# Shaping a minibinder around an arginine and its aromatic neighbours

Let us begin with an arginine. It sits in a loop directly after two tyrosines, a positive charge beside a largely aromatic surface. It belongs to our target, the beta subunit of a C-deglycosylation enzyme from Sphingomonadales.

Here is the target: MFDKYILVDGSLRETADGFAFDAMLGYYRGLGLSMIEDLVVSIDGDPVSRDAISFDEGKGPITLDDMEQAYDRRWPFGNKATIAVKRPEALGAGDHQLSLKEVLRISYLPFPLVAEDSKMLTLAPTAAA

And here is our starting binder, 63 residues long: QSLAEMMVENALQNFGSPRAFKQMFEKYIQIEIDEMGEEESEEKKLFKAFKKDVIQLLEEIIQ

Computed backbone of the complex, before any changes:
């Protein structure tokens, strides 16, 4: 039901040092941030470095490496989180192909679960920001 | 593609036997459901539906 909403429509936006978008957890139960092994992002076919990503489920931006030890934070089921990407080149207004893979450690699985989505999201002109 | 379809695809790629995965999945997913408590929250309803969908897809493959 919520799997078609992993990438949140209308959420793509420019930031001071790159861009950001919102995502939903690709599992029907909330997870501690330490159980998120990776967030793999590409934009317009360009892969994003893991080091360029920050995550914010509502308690402030955190790097993927710092999430490994963030035992006091959770991504609740049904809540949006913001993924921000540092990028030197501005995306520019218009349509962009965004891909996200959530690599999730689920306690009863002997392999990481990959939940993924790819869709065209529109970045509004800067005057609308 | 639904989360159930993604789970089965991940299982086929990484686990091997769909029959063995089904047995393991049924056991541990029920433990997760029980840990949610007795209250029928929206999360619990969706997770039960997820369990049902995964099992149905696996049974179709086994047959």
């Amino acid at each position: 039901m919520f799997d078609k909403y992993i990438l949140v429509d209308g959420s793509l936006r420019e930031t001071a040092d790159g861009f950001a978008f919102d995502a939903m957890l690709g599992y029907y139960r909330g997870l501690g941030l330490s159980m998120i092994e990776d967030l793999v992002v590409s934009i317009d076919g360009d892969p994003v470095s893991r080091d360029a990503i920050s995550f914010d489920e509502g308690k402030g931006p955190i790097t993927l490496d710092d999430m490994e030890q963030a035992y006091d934070r959770r991504w609740p089921f049904g809540n949006k989180a913001t993924i921000a990407v540092k990028r030197p080149e501005a995306l520019g207004a218009g349509d962009h192909q965004l891909s996200l893979k959530e690599v999730l450690r689920i306690s009863y699985l002997p392999f990481p679960l990959v939940a993924e989505d790819s869709k065209m999201l529109t970045l509004a002109p800067t005057a609308a920001a | 593609q639904s989360l159930a379809e993604m789970m089965v695809e991940n299982a086929l790629q990484n686990f091997g036997s769909p029959r063995a995965f089904k047995q393991m999945f049924e056991k541990y997913i029920q433990i997760e459901i029980d840990e949610m408590g007795e209250e029928e929250s929206e999360e619990k309803k969706l997770f039960k539906a997820f369990k049902k969908d995964v099992i149905q897809l696996l049974e179709e493959i086994i047959q």

Every structure here is computed, as is every verdict on binding; nothing is measured.

The binder has three helices. The first reaches the target's Phe111 and the strand from Leu113 to Ala115. The second lies against Tyr108 and offers glutamates to our arginine, Arg29. The third covers the target's Tyr27, Tyr28 and Phe77. All substitutions are in the binder, and we compare each design with the best so far, which we call the reference.

## Glutamate 43 to aspartate, leucine 46 to valine

With these substitutions, the binder's hold is predicted to loosen. Both shorten side chains on the third helix. Glu43 hydrogen-bonds to the backbone of the target's Gly30 and touches Phe77, whereas aspartate makes no lasting contact. Valine keeps the target's Tyr28 but loses Phe77. Reach seems to matter here, and we keep the starting design.

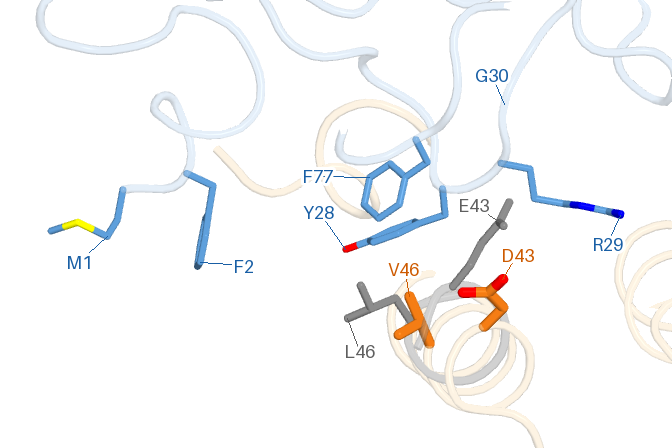
Leucine 46 to valine and glutamate 43 to aspartate near the target's Tyr28, Gly30 and Phe77, with old side chains gray, new ones orange and target residues blue. Each close-up shows one of several predicted models, with close polar atoms joined by dashes; only those that persist from model to model count as bonds in the text.

## Leucine 3 to asparagine, asparagine 14 to tryptophan, phenylalanine 25 to valine

This form is predicted to grip far less tightly. In the reference, Leu3 rests on the target's Gly26, Tyr27 and Tyr28, Asn14 on Phe111, and Phe25 on Tyr108. The variant cannot be placed reliably, so we can only suspect the loss of nonpolar packing or the added bulk.

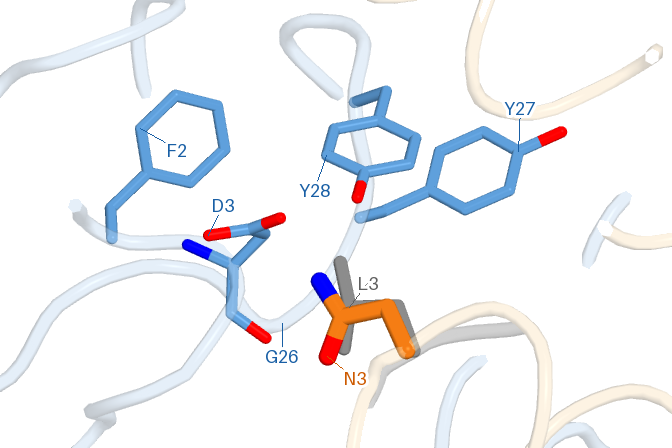
Leucine 3 to asparagine beside the target's Gly26, Tyr27 and Tyr28.

## Serine 2 to leucine, glutamate 43 to aspartate

Carrying this pair, the binder is impaired in predicted binding, and its position is uncertain. The original serine only grazes the target's Asp3. Aspartate 43 now appears in two weaker designs, suggesting that glutamate's reach to Gly30 helps, though it is never changed alone.

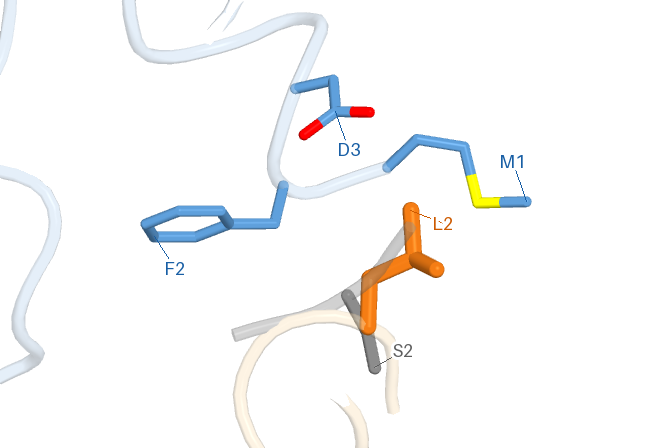
Serine 2 to leucine near the target's Met1, Phe2 and Asp3.

## Glutamine 1 to arginine, methionine 6 to glutamate

Against the reference, we see a computed loss of affinity. Residue 1 stays peripheral. Like methionine, Glu6 touches the target's Ala115, and it adds a salt bridge to Lys4 and a hydrogen bond to the Glu116 backbone. But it also approaches the negative charge of Glu116, and repulsion may outweigh those gains.

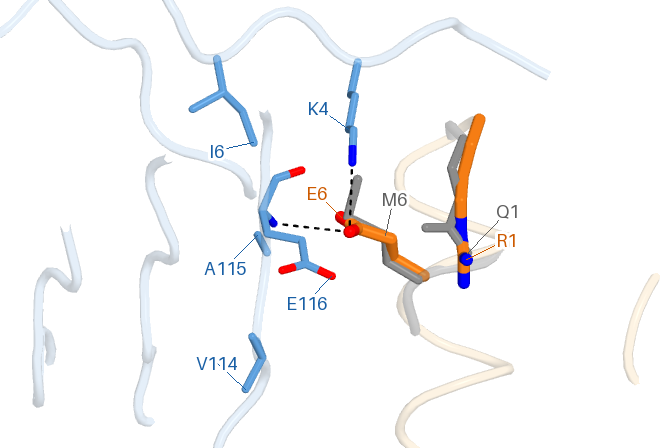
Methionine 6 to glutamate and glutamine 1 to arginine, with the target's Lys4, Ala115 and Glu116.

## Isoleucine 29 to alanine, leucine 46 to tyrosine

The prediction this time is better binding. Alanine gives up isoleucine's contact with the target's Tyr108. Tyrosine keeps leucine's partners, the target's Tyr28 and Phe77, and adds Phe2, while the binder's Glu43 gains a salt bridge to Arg29. A larger ring plausibly suits this aromatic cluster, although we cannot separate the two effects. Both substitutions enter the reference.

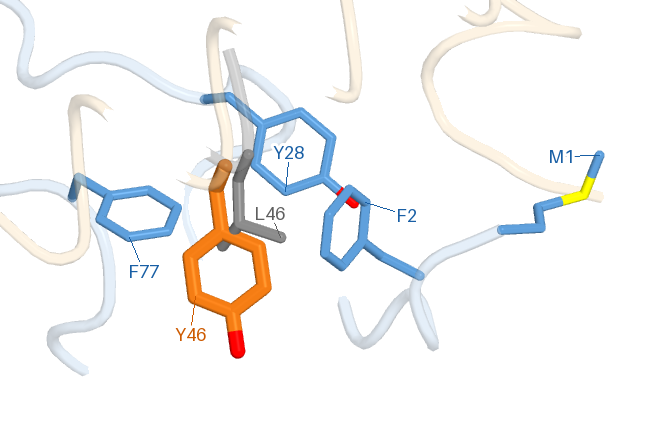
Leucine 46 to tyrosine among the target's Phe2, Tyr28 and Phe77.

## Asparagine 10 to glutamine, phenylalanine 15 to tyrosine, lysine 44 to arginine

Now look at this trio, which is expected to enhance binding. Gln10 preserves the hydrogen bond to the target's Val114 backbone and leans on that valine instead of Phe111 and Leu113. Tyr15 keeps Pro110 but leaves Phe111, and residue 44 stays off the interface. The contacts do not explain the gain. All three carry forward.

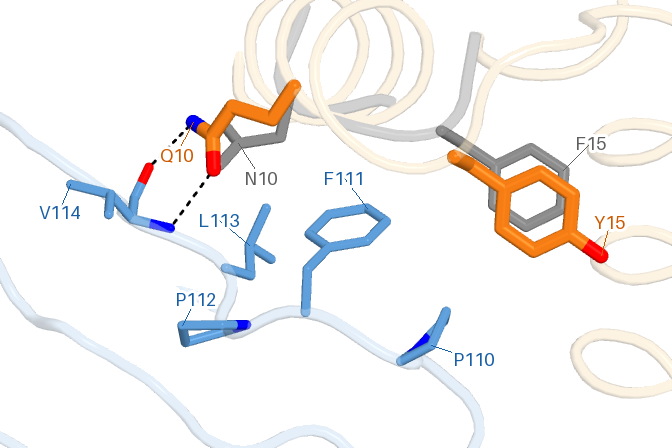
Asparagine 10 to glutamine and phenylalanine 15 to tyrosine along the target's Pro110 to Val114.

## Glutamine 23 to glutamate, phenylalanine 47 to tyrosine

With these present, the predicted hold stays about the same. Residue 23 has no lasting target contact either way. Tyr47 retains phenylalanine's packing against the target's Tyr27 and Tyr28 and adds hydrogen bonds to Tyr27 and Tyr108. These may merely replace bonds to water. The reference stands.

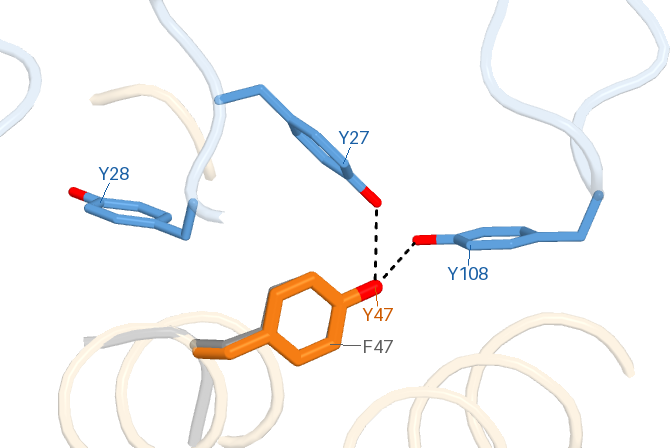
Phenylalanine 47 to tyrosine with the target's Tyr27, Tyr28 and Tyr108.

## Tyrosine 28 to phenylalanine, phenylalanine 47 to histidine

In the model, this form grips more tightly. The binder's residue 28 still meets the target's Tyr108 without its hydroxyl. His47 stays against the target's Tyr27 and Tyr28 and adds a hydrogen bond to the latter's backbone. The binder's Glu32 also gains one to Tyr27. A smaller, polar ring may fit this loop better, but the credit belongs to the pair, which we adopt.

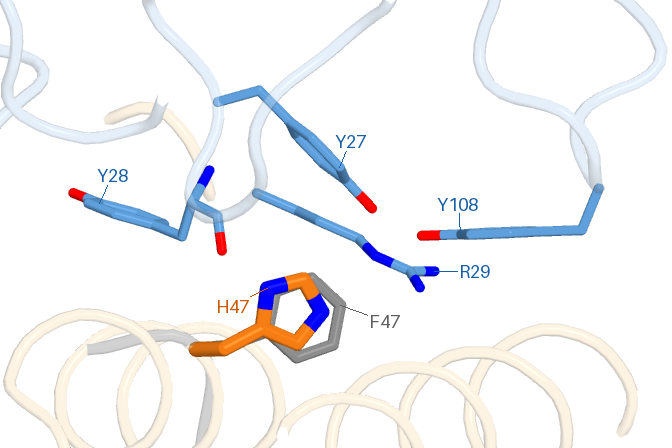
Phenylalanine 47 to histidine beside the target's Tyr27, Tyr28 and Arg29.

## Glutamine 10 to glutamate, tyrosine 15 to proline, histidine 47 to phenylalanine

Carrying these, the binder is severely impaired in predicted binding. Glu10 touches the target's Phe111 but loses the Val114 backbone bond, perhaps because a carboxylate cannot donate hydrogen bonds as an amide does. Proline abandons Pro110 and may disturb the first helix. Phe47 still packs against the tyrosine loop but cannot bond to its backbone.

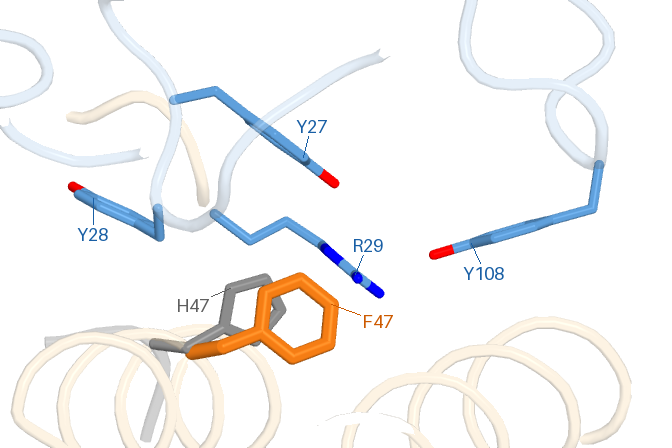
Histidine 47 to phenylalanine near the target's Tyr27, Tyr28 and Arg29.

## Leucine 3 to tyrosine, phenylalanine 50 to tyrosine

Relative to the reference, computed affinity falls sharply. Tyr3 leaves the target's Tyr27 and Tyr28 for the stretch from Phe2 to Tyr5, where it makes new hydrogen bonds. Residue 50 keeps the target's Tyr28 but loses Tyr27. The new bonds apparently cannot repay the lost packing on the tyrosine pair.

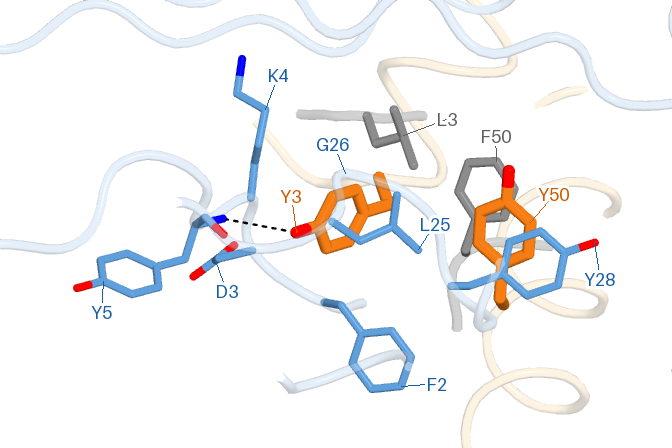
Leucine 3 to tyrosine and phenylalanine 50 to tyrosine, with the target's Phe2, Asp3, Tyr5 and Tyr28.

## Glutamine 13 to glutamate, phenylalanine 28 to tyrosine, histidine 47 to glycine

Here the prediction is much worse binding. Residue 13 remains off the interface, and the binder's residue 28 remains on the target's Tyr108. Glycine loses histidine's backbone bond and nearly all its packing, and the binder's Glu32 loses its salt bridge to Arg29. Removing the ring probably leaves a gap, and glycine also tends to destabilize helices.

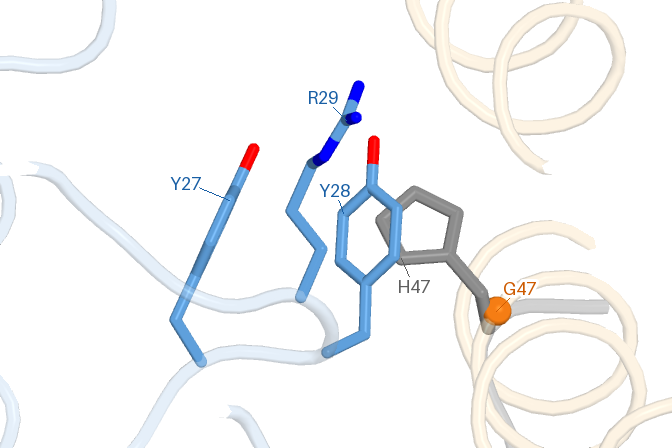
Histidine 47 to glycine beside the target's Tyr27, Tyr28 and Arg29.

## Leucine 3 to phenylalanine, phenylalanine 28 to tyrosine

Consider this pair, which is expected to reduce binding. The binder's residue 28 again keeps its partner, Tyr108. Phe3 retains the target's Gly26 and Tyr28 but loses leucine's contacts with Asp3 and Tyr27. Leucine's branched shape may fit better than a flat ring.

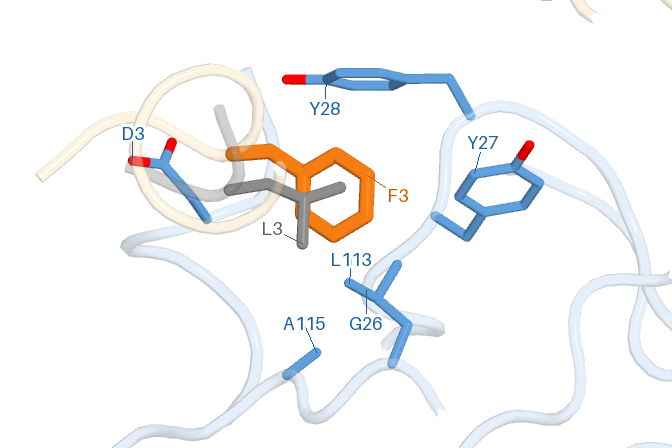
Leucine 3 to phenylalanine with the target's Asp3, Gly26, Tyr27 and Tyr28.

## Glutamine 10 to histidine, tyrosine 15 to aspartate, glutamate 35 to lysine

With all three present, the predicted hold loosens greatly, and no dependable arrangement emerges. The original residues bond to the target's Val114, cover Pro110 and pair with Arg29, respectively. Lysine could repel that arginine, and aspartate is a poor partner for proline's nonpolar ring, but these remain conjectures.

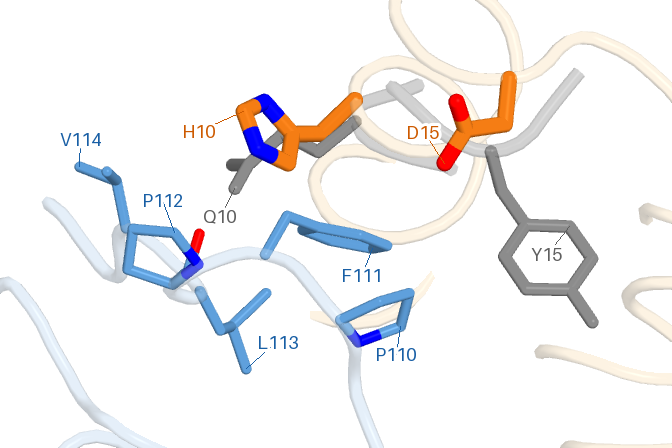
Glutamine 10 to histidine and tyrosine 15 to aspartate, laid onto the earlier design's pose, near the target's Pro110, Phe111 and Val114.

## Methionine 24 to phenylalanine, phenylalanine 28 to tyrosine, histidine 47 to phenylalanine

This form is modelled as gripping less tightly. Phe24 settles on the target's Tyr108 and Pro110, where methionine only brushes the loop. The other two substitutions undo our earlier pair. Both rings still pack, but residue 47's backbone bond disappears, as does the bond from the binder's Glu32 to the target's Tyr27. The extra packing seems not to compensate.

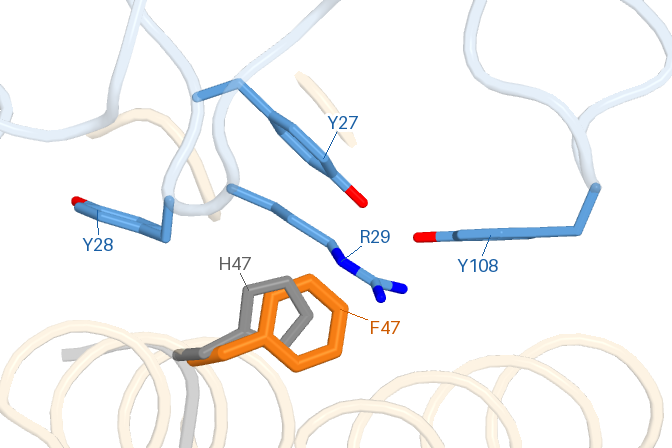
Histidine 47 to phenylalanine with the target's Tyr27, Tyr28 and Tyr108.

## Glutamate 35 to arginine, glutamate 42 to aspartate

With this pair, the binder is again weaker in predicted binding than the reference. Residue 42 only skims the target's Phe77 in either form. Glu35 forms a salt bridge with Arg29, whereas arginine makes no stable contact. Charge reversal is the likelier cause.

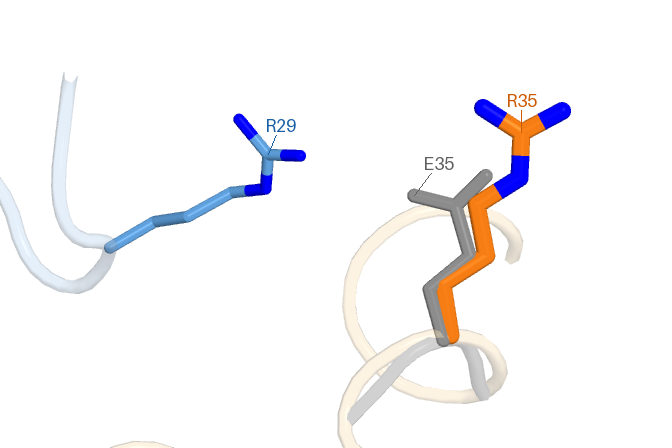
Glutamate 35 to arginine opposite the target's Arg29.

## Methionine 7 to tyrosine, glutamate 35 to tryptophan

Compared with the reference, we find a large computed loss of affinity, with no trustworthy placement on the target. Met7 normally nestles against the target's Leu109 and Leu113, where a rigid ring may not fit. Tryptophan also removes a negative partner for Arg29.

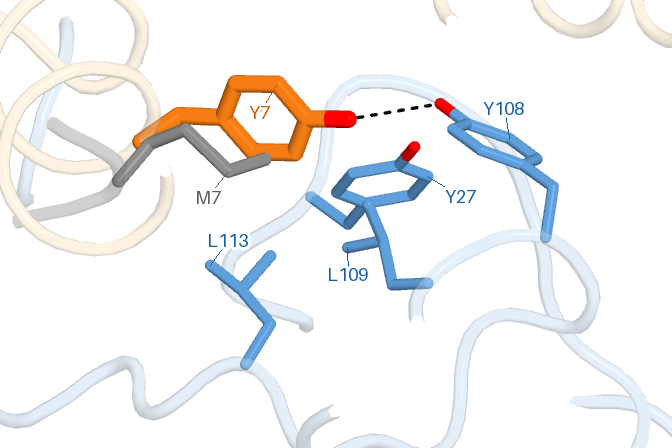
Methionine 7 to tyrosine near the target's Leu109 and Leu113.

## What this target wants

The overall best is the reference established by tyrosine 28 to phenylalanine and phenylalanine 47 to histidine. It also carries Gln10, Tyr15, Ala29, Arg44 and Tyr46. Its modelled interface is confident, and its predicted binding is far better than at the start.

Its sequence is: QSLAEMMVEQALQNYGSPRAFKQMFEKFAQIEIDEMGEEESEERKYHKAFKKDVIQLLEEIIQ

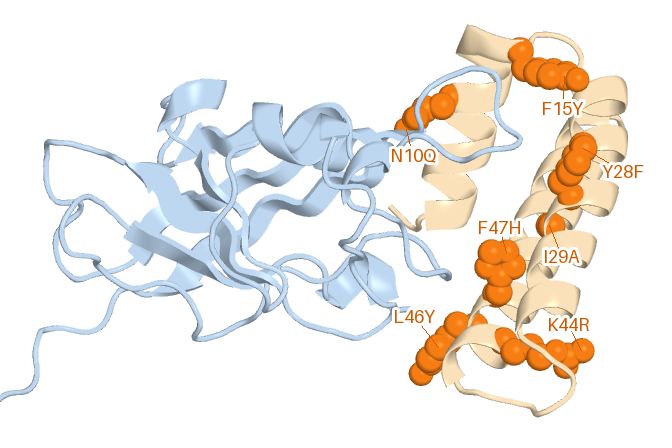
The final complex, with the target pale blue, the binder pale orange and side chains that differ from the start as orange spheres.

Because the substitutions come in groups, any preference at a single position is an inference. Around the target's Tyr27 and Tyr28, the predictions favor leucine at binder position 3, phenylalanine at 50 and histidine at 47, where a ring can both pack and bond to the backbone. Tyrosine at 46 extends this patch to the target's Phe2 and Phe77.

Around the target's Arg29, they favor glutamates at binder positions 32, 35 and 43, the last long enough to reach Gly30. Along the target's Tyr108 to Ala115, they favor flexible methionines at 6 and 7, an amide at 10 for the Val114 backbone, and aromatic rings at 15, 21, 25 and 28.

The predictions argue against rings at 3, a negative charge at 6, positive charge at 35, and shortened side chains at 43 or 46. They also argue against stripping the ring from 47, or trading packing on the target's tyrosine pair for hydrogen bonds elsewhere.